# Editing a minibinder at the strand edge of a DUF1330 protein

The surface this binder covers is a β-strand of a bacterial DUF1330 domain-containing protein, along with the short helix leading into it. The strand offers backbone hydrogen bonds, and both elements carry charged side chains. All structures and effects here come from computation, not from experiment.

Target sequence: MATPSTENGLTLTVMLWAVPGLEQELSAYEDAVLALLPRYGGRVAERVRRREPDEEHPLEVQVIDLPDTDALEGFLVDPERTSMSSVRDRCVARTQMFEVVRPVPGGPGPSR

Starting binder, 94 residues: LEVEIVFDELSEPLDRDTLRRLLRFMREVVRIVRARGSDKRLRLVVRENPDGGVVLEITVRLIGTRSQEQWWVPLSRLPDEAALEARIEHFRRQ

Here is the predicted structure of the unmutated complex.
């Protein structure tokens, strides 16, 4: 099994808000979508679901690793992923995605 | 600010009241995003799903980054005047 490269890799945080009452549908949709990540060398590094859902906060927060921008672009336009857009449109109210880095333990180097 | 508005082909025209509320809501979204800064791209897509529902997809991207936010608003749930102000204010706080 090849080890994903993390030196020039891409790490994303994704937050998803559910349409009220459709929380389980959102999670099932994400089960199907995230299962496509390995096609692009990606993986779910962390996935958490709010214990007591409410519409003010994300239902799910995910950390996703991908090898590069091309992998992300391929994932976003994957035909199987896009074929599920009507499910997303019904059960997902909002998403937010942004690139993150993992802080190095022991803090930064010299103070600046 | 770059703004792209896309209306996909719909099986039936929107009724007048729905269209009026949609256009007003879209106009307010543009105003809110423009006020947040010029380094964003806003895409508004009106799309009919296979089940016949019509949704407004709002995508805001920060130019030069991979940061984006998206909202999906079914046209059956567009707010009336009072609810529209509250929803705009909620969006504004994001």
């Amino acid at each position: 099994m090849a080890t994903p490269s993390t030196e020039n890799g891409l790490t994303l945080t994704v937050m998803l808000w559910a349409v009220p009452g459709l929380e389980q549908e959102l999670s099932a949709y994400e089960d199907a979508v995230l299962a496509l990540l390995p096609r692009y060398g990606g993986r779910v590094a962390e996935r958490v679901r709010r214990r007591e859902p409410d519409e003010e906060h994300p239902l799910e927060v995910q950390v996703i690793d991908l090898p590069d921008t091309d992998a992300l672009e391929g994932f976003l336009v994957d035909p199987e992923r896009t074929s599920m857009s009507s499910v997303r449109d019904r059960c997902v109210a909002r998403t937010q995605m942004f690139e993150v880095v993992r802080p190095v333990p022991g803090g930064p180097g010299p103070s600046r | 600010l770059e703004v792209e508005i896309v209306f996909d082909e719909l099986s039936e025209p929107l009724d007048r009241d729905t269209l009026r509320r949609l256009l007003r809501f879209m106009r307010e979204v543009v105003r809110i995003v423009r006020a947040r800064g010029s380094d964003k791209r806003l895409r508004l897509v009106v799309r009919e799903n296979p089940d016949g529902g019509v949704v407004l997809e709002i995508t805001v991207r920060l130019i030069g980054t991979r940061s984006q936010e998206q909202w999906w608003v079914p046209l059956s749930r567009l707010p009336d005047e009072a609810a529209l102000e509250a929803r705009i204010e909620h969006f504004r706080r994001q």

The binder's fourth strand pairs with target residues A93 to M97, while its second and third strands face target S86, R88 and D89. Each mutant is built on the best design so far, the incumbent, and its edits carry forward only if it wins. Residues belong to the binder unless marked as the target's.

## 1. R47N/Q70H

R47 forms a salt bridge with target D89 but sits near the like charge of target R88. Q70 pairs with target T95 through its backbone.

As a result of R47N/Q70H, predicted affinity decreases. H70 keeps the pairing, but N47 only grazes target D89, and E57 loses its salt bridge to target R88. Weaker contact with the helix may contribute, though neither edit is isolated.

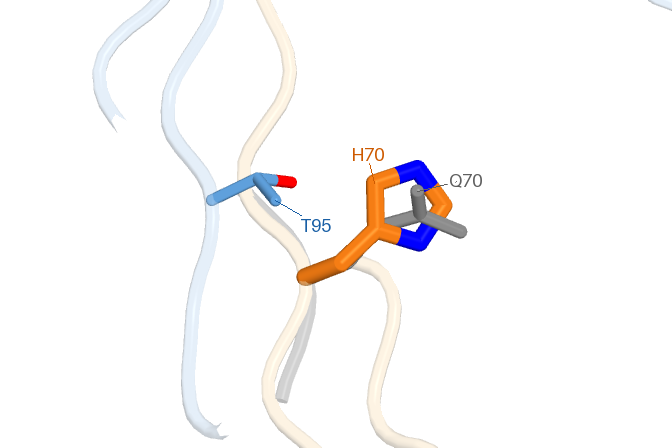
Q70H beside target T95, with the old side chain gray, the new one orange and target residues blue. These views use one predicted model apiece and draw its polar contacts as dashes; some don't hold up in repeat predictions, and the text doesn't count them.

## 2. R47K/V55I/E69L

R47 bridges to target D89, against which V55 also packs. E69 forms a salt bridge with target R94 and rests on target Q96.

What is modeled here is R47K/V55I/E69L, and it appears to impair binding severely. No reliable pose emerges. Leucine cannot pair with the charge of target R94, which is one possible cause.

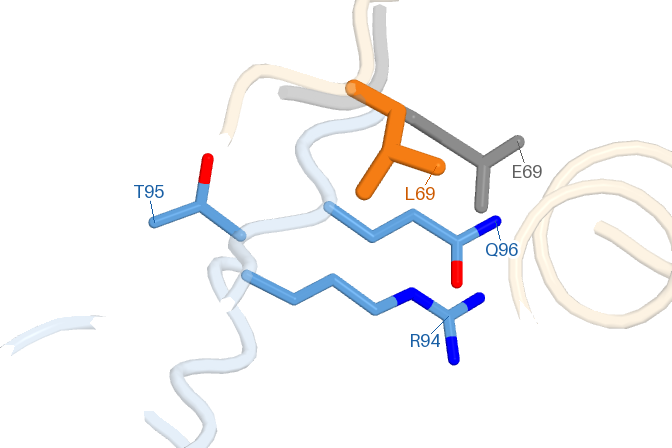
E69L laid onto the earlier design's pose, with target R94, T95 and Q96.

## 3. R47Y/E57D/P79A

R47 and E57 each pair with one member of the target's R88/D89 couple while lying near the other's like charge. P79, in the second helix, has no steady target contact.

Here's what R47Y/E57D/P79A does: it raises predicted affinity, and all three edits carry forward. Y47 hydrogen-bonds to target R88 and D89 and packs on the latter, while D57 and A79 make no lasting contact. N49 loses its packing on target S86, and W72 its contacts with target D89. Plausibly, a neutral hydroxyl serves both charges without repelling either, but the credit cannot be divided.

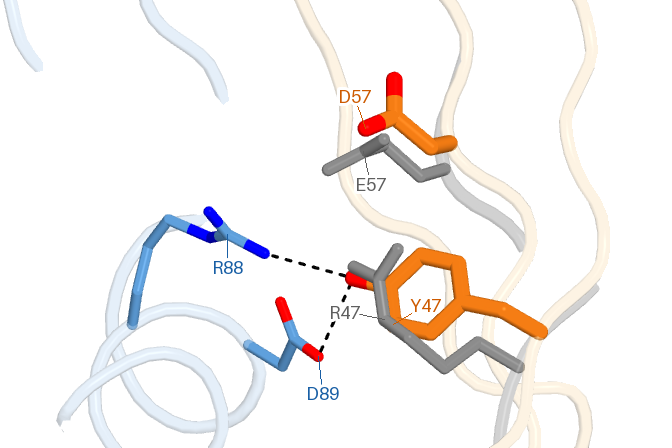
R47Y and E57D with target R88 and D89.

## 4. S67I/E69F

S67, in the loop before the pairing strand, brushes target M97 and F98. E69 bridges to target R94.

Carrying S67I/E69F, the binder is predicted to bind far worse than the incumbent. I67 packs on target F98 and F69 on target Q96, but the salt bridge is gone. W72 also trades packing on target R94 for target D89. The added hydrophobic contact apparently fails to repay the disruption around the arginine.

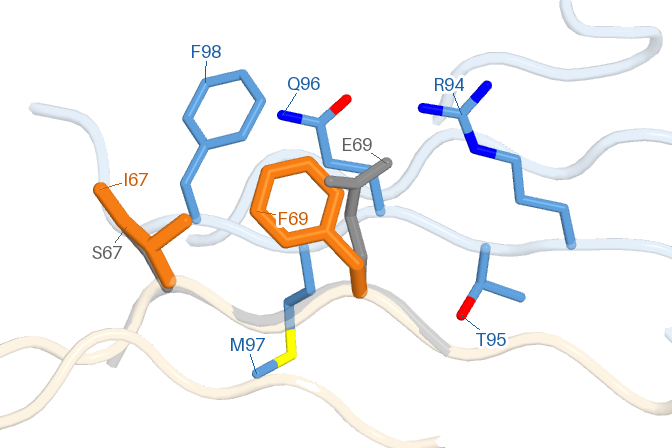
E69F and S67I along target R94 to F98.

## 5. P50I/Q68F/E69D

P50, in a loop, rests on target S86. Q68 pairs with and packs on target M97, and E69 bridges to target R94.

When introduced, P50I/Q68F/E69D has little effect on predicted binding, so the incumbent stays. The I50 backbone hydrogen-bonds to target S86, while F68 and D69 preserve their predecessors' contacts. The shorter acid still reaches the arginine.

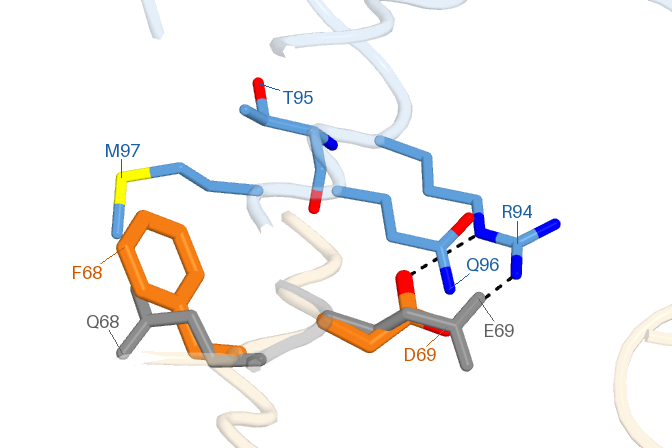
E69D and Q68F along target R94 to M97.

## 6. D51S/S67A/W71F

D51 lightly touches target S86, and S67 target M97 and F98. W71, on the pairing strand, packs on target R94.

Note on D51S/S67A/W71F: predicted binding stays about put. S51 remains peripheral, A67 settles on target F98, and F71 still covers target R94. A smaller ring seems sufficient there.

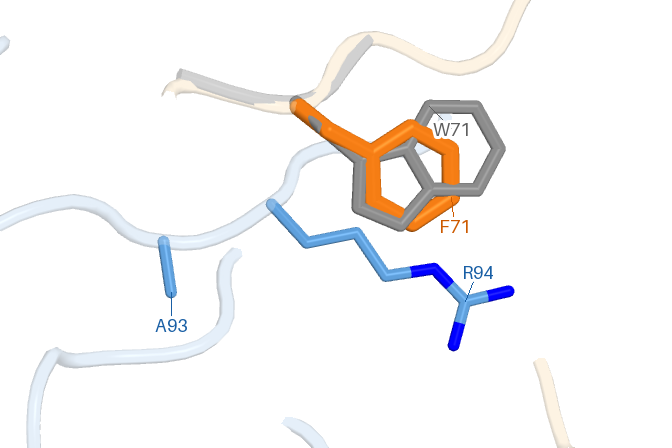
W71F with target A93 and R94.

## 7. N49D/P50D/Q70H

N49 now just skims target S86 and D89. P50 packs on target S86, and Q70 pairs with target T95.

As a result of N49D/P50D/Q70H, predicted affinity decreases sharply. D50 gains hydrogen bonds to target S86 and H70 keeps the pairing, but D49 puts negative charge beside target D89. Repulsion is a reasonable suspect, although Q70H also appears in mutant 1.

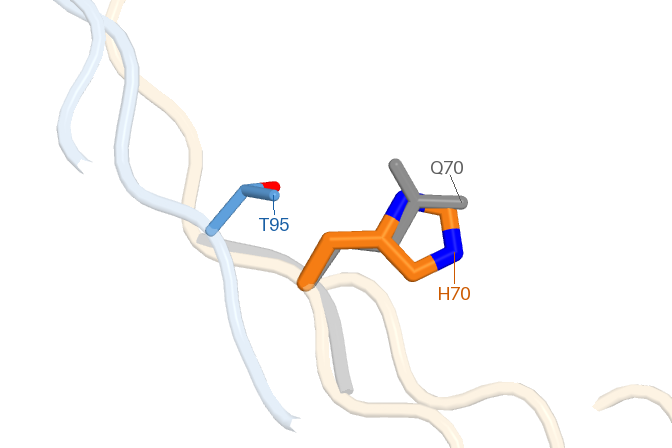
Q70H beside target T95.

## 8. D51Y/Q70L/R77Q

D51 grazes target S86, Q70 pairs with target T95, and R77, in the second helix, grazes target P20.

The model of D51Y/Q70L/R77Q shows greatly impaired binding, with no dependable pose. The old contacts don't explain this, since they are marginal or made through the backbone.

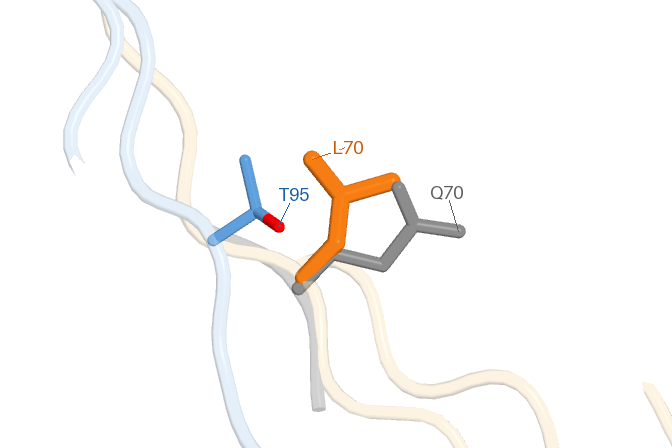
Q70L with target T95.

## 9. Q68W/E69S/W72F

Q68 lies against target M97 and E69 bridges to target R94. W72 pairs with target A93 and packs across target R88, V92, R94 and T95.

Here's what Q68W/E69S/W72F does: it lowers predicted affinity. W68 retains the contacts, and N49 and D51 gain some with target S86, but S69 loses the salt bridge. F72 keeps the pairing yet packs only on target R88 and V92, suggesting that tryptophan's larger ring helps span helix and strand.

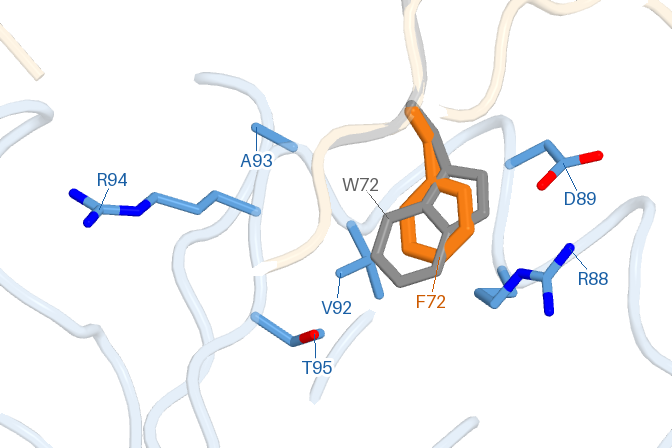
W72F among target R88, D89 and V92 to T95.

## 10. V45H/E69D

V45, on the second strand, has no steady target contact. E69 bridges to target R94 and packs on target Q96.

Carrying V45H/E69D, the binder improves on the incumbent in predicted binding, and both edits are kept. D69 holds the same contacts and H45 makes no stable ones, so the contacts don't explain the gain. E69D is also part of the neutral mutant 5, so it cannot simply take the credit.

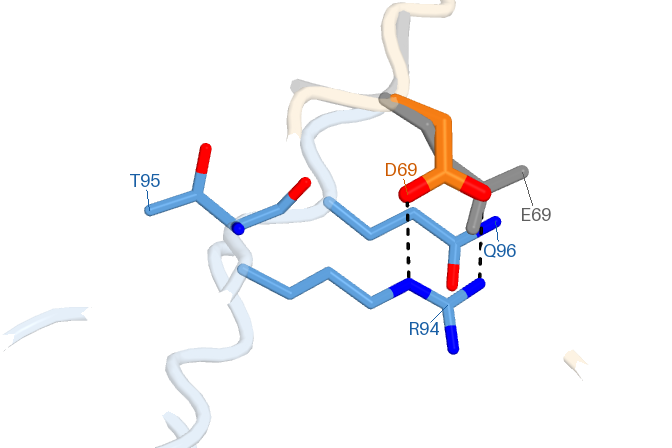
E69D with target R94, T95 and Q96.

## 11. D69Y/Q70L/W72H

D69 bridges to target R94, Q70 pairs with target T95, and W72 packs from target R88 and D89 across to T95.

When introduced, D69Y/Q70L/W72H badly impairs predicted binding, leaving no trustworthy pose. Removing the acid while shrinking the broad ring probably costs too much, and Q70L may add to it.

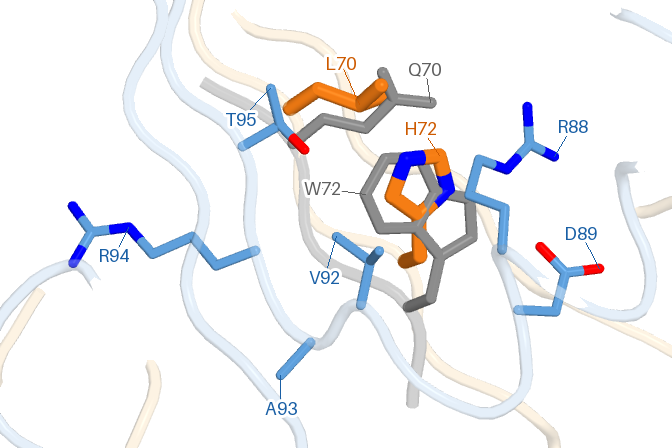
W72H and Q70L with target R88, D89 and V92 to T95.

## 12. Y47N/N49Y/R87I

Y47 hydrogen-bonds to target R88 and D89. N49 skims target S86 and D89, and R87, in the third helix, skims target E55.

Note on Y47N/N49Y/R87I: predicted binding goes down. N47 and I87 have no steady contact. Y49 packs on target D89 and W72 regains a hydrogen bond to it, but these seem a poor substitute for a tyrosine reaching both charged residues.

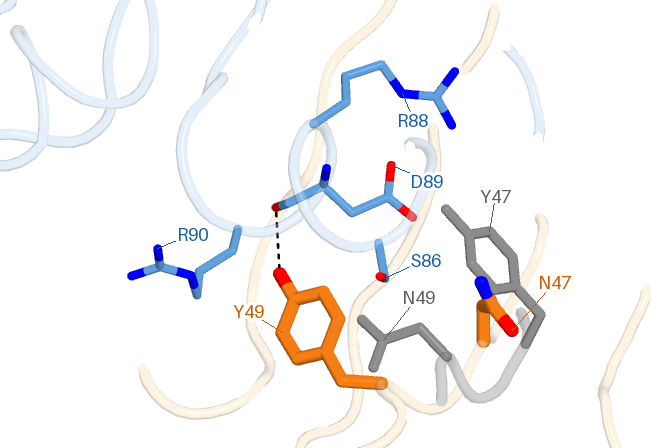
N49Y and Y47N with target S86, R88, D89 and R90.

## 13. R66K/R87Q

R66, in a loop, packs on target L10 and T69, hydrogen-bonds to the latter and bridges to target E99. R87 grazes target E55.

With R66K/R87Q, predicted affinity roughly holds, and the incumbent stays. K66 keeps only the packing on target T69, and Q87 loses touch. The arginine's contacts appear dispensable.

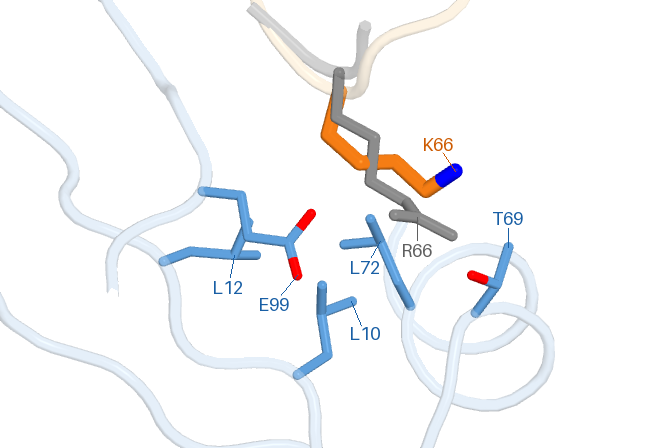
R66K with target L10, L12, T69, L72 and E99.

## 14. R66Q/S67D/D69S

R66 bridges to target E99, S67 brushes target M97 and F98, and D69 bridges to target R94.

What is modeled here is R66Q/S67D/D69S, and it appears to leave binding about the same. Both salt bridges disappear. However, Q66 packs on target T69, L72 and E99, D67 packs on target F98, and both hydrogen-bond to target E99. These contacts may compensate, or a small polar residue may be adequate at 69.

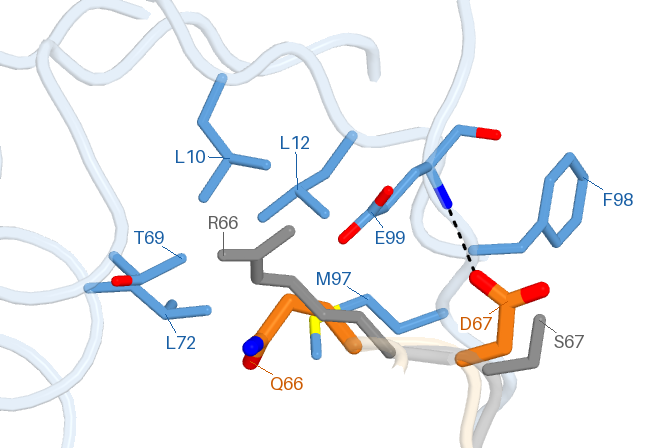
R66Q and S67D with target L10, T69, L72 and M97 to E99.

## 15. Q68R/P74M/R93I

Q68 pairs with target M97, and P74 grazes target D89. R93, in the third helix, forms a salt bridge with target E56.

Here's what Q68R/P74M/R93I does: it lowers predicted affinity drastically, and no convincing pose remains. The lost bridge, a new charge beside target M97 or removal of the proline could each contribute.

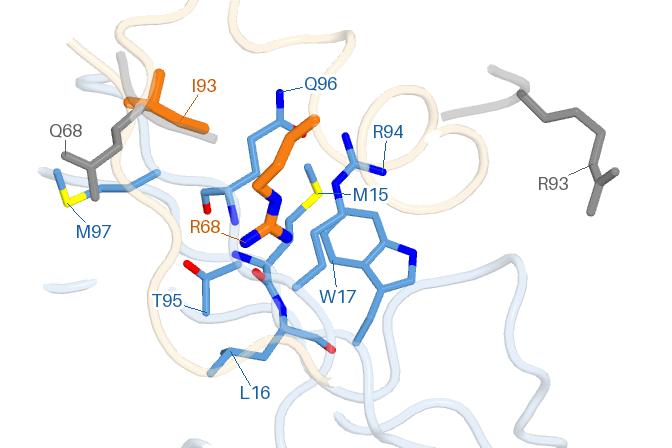
Q68R and R93I laid onto the earlier design's pose, with target M15 to W17 and R94 to M97.

## 16. P50S/D69L/R77Q

P50 now only brushes target S86, D69 bridges to target R94, and R77 has no steady contact.

Carrying P50S/D69L/R77Q, the binder is predicted to bind worse than the incumbent. S50 hydrogen-bonds to target S86 and Q77 stays clear. L69 packs on target Q96 without a salt bridge, again suggesting that bulky hydrophobes suit this polar spot poorly.

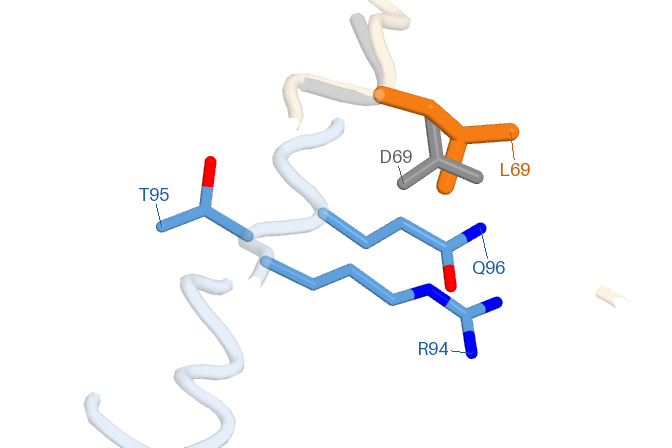
D69L with target R94, T95 and Q96.

## 17. Q68V/W71H

Q68 pairs with target M97 through its backbone, and W71 packs on target R94.

When introduced, Q68V/W71H has no appreciable effect on predicted binding and is not adopted. Both contacts survive, probably because valine suits a strand and histidine still offers arginine a flat ring.

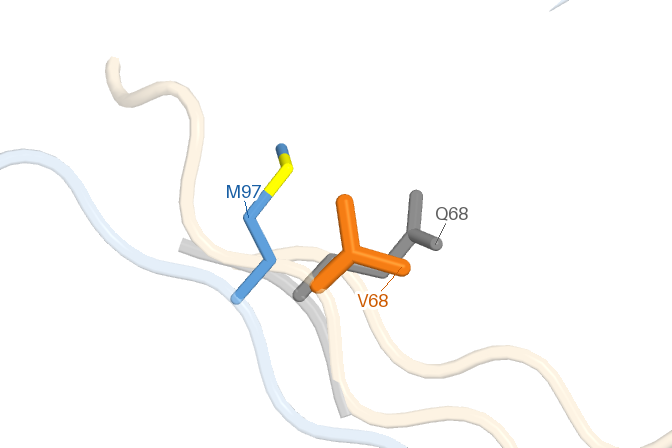
Q68V beside target M97.

## What this target wants from a binder

The best design is mutant 10, which carries V45H/R47Y/E57D/E69D/P79A. It is predicted to bind better than the start, with a confidently modeled interface.

Final sequence: LEVEIVFDELSEPLDRDTLRRLLRFMREVVRIVRARGSDKRLRLHVYENPDGGVVLDITVRLIGTRSQDQWWVPLSRLADEAALEARIEHFRRQ

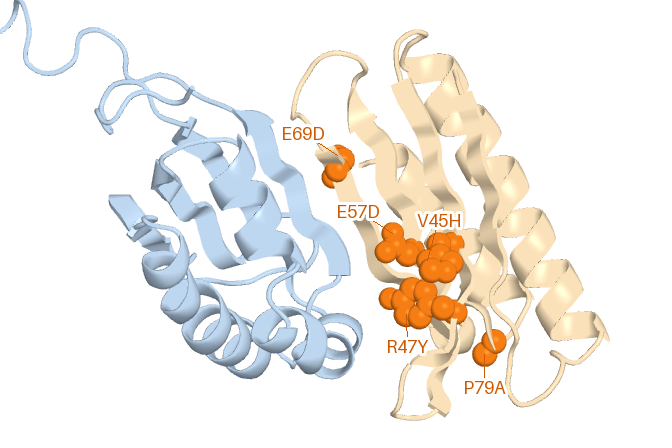
The final complex, target pale blue and binder pale orange, with side chains that differ from the start as orange spheres.

The predictions favor backbone pairing from binder positions 68, 70 and 72 to target M97, T95 and A93. Along that strand they favor tryptophan at 72 to span helix and strand, and aspartate or glutamate at 69 facing target R94, though serine passes in one setting. They also favor keeping Q70, since every mutant changing it loses for reasons the contacts leave open. Against target R88 and D89, the preference is a neutral, hydrogen-bonding tyrosine at 47.

There is more freedom at 71, where all the rings tried are tolerated, at 66, which accepts lysine or glutamine, and at 68, which accepts phenylalanine or valine.

The predictions disfavor bulky hydrophobic or aromatic residues at 69, smaller rings at 72, asparagine at 47 and an acid at 49 beside target D89. Arginine at 68 and loss of the R93 bridge to target E56 are also suspect. Every mutant combines edits, so each of these preferences is an inference.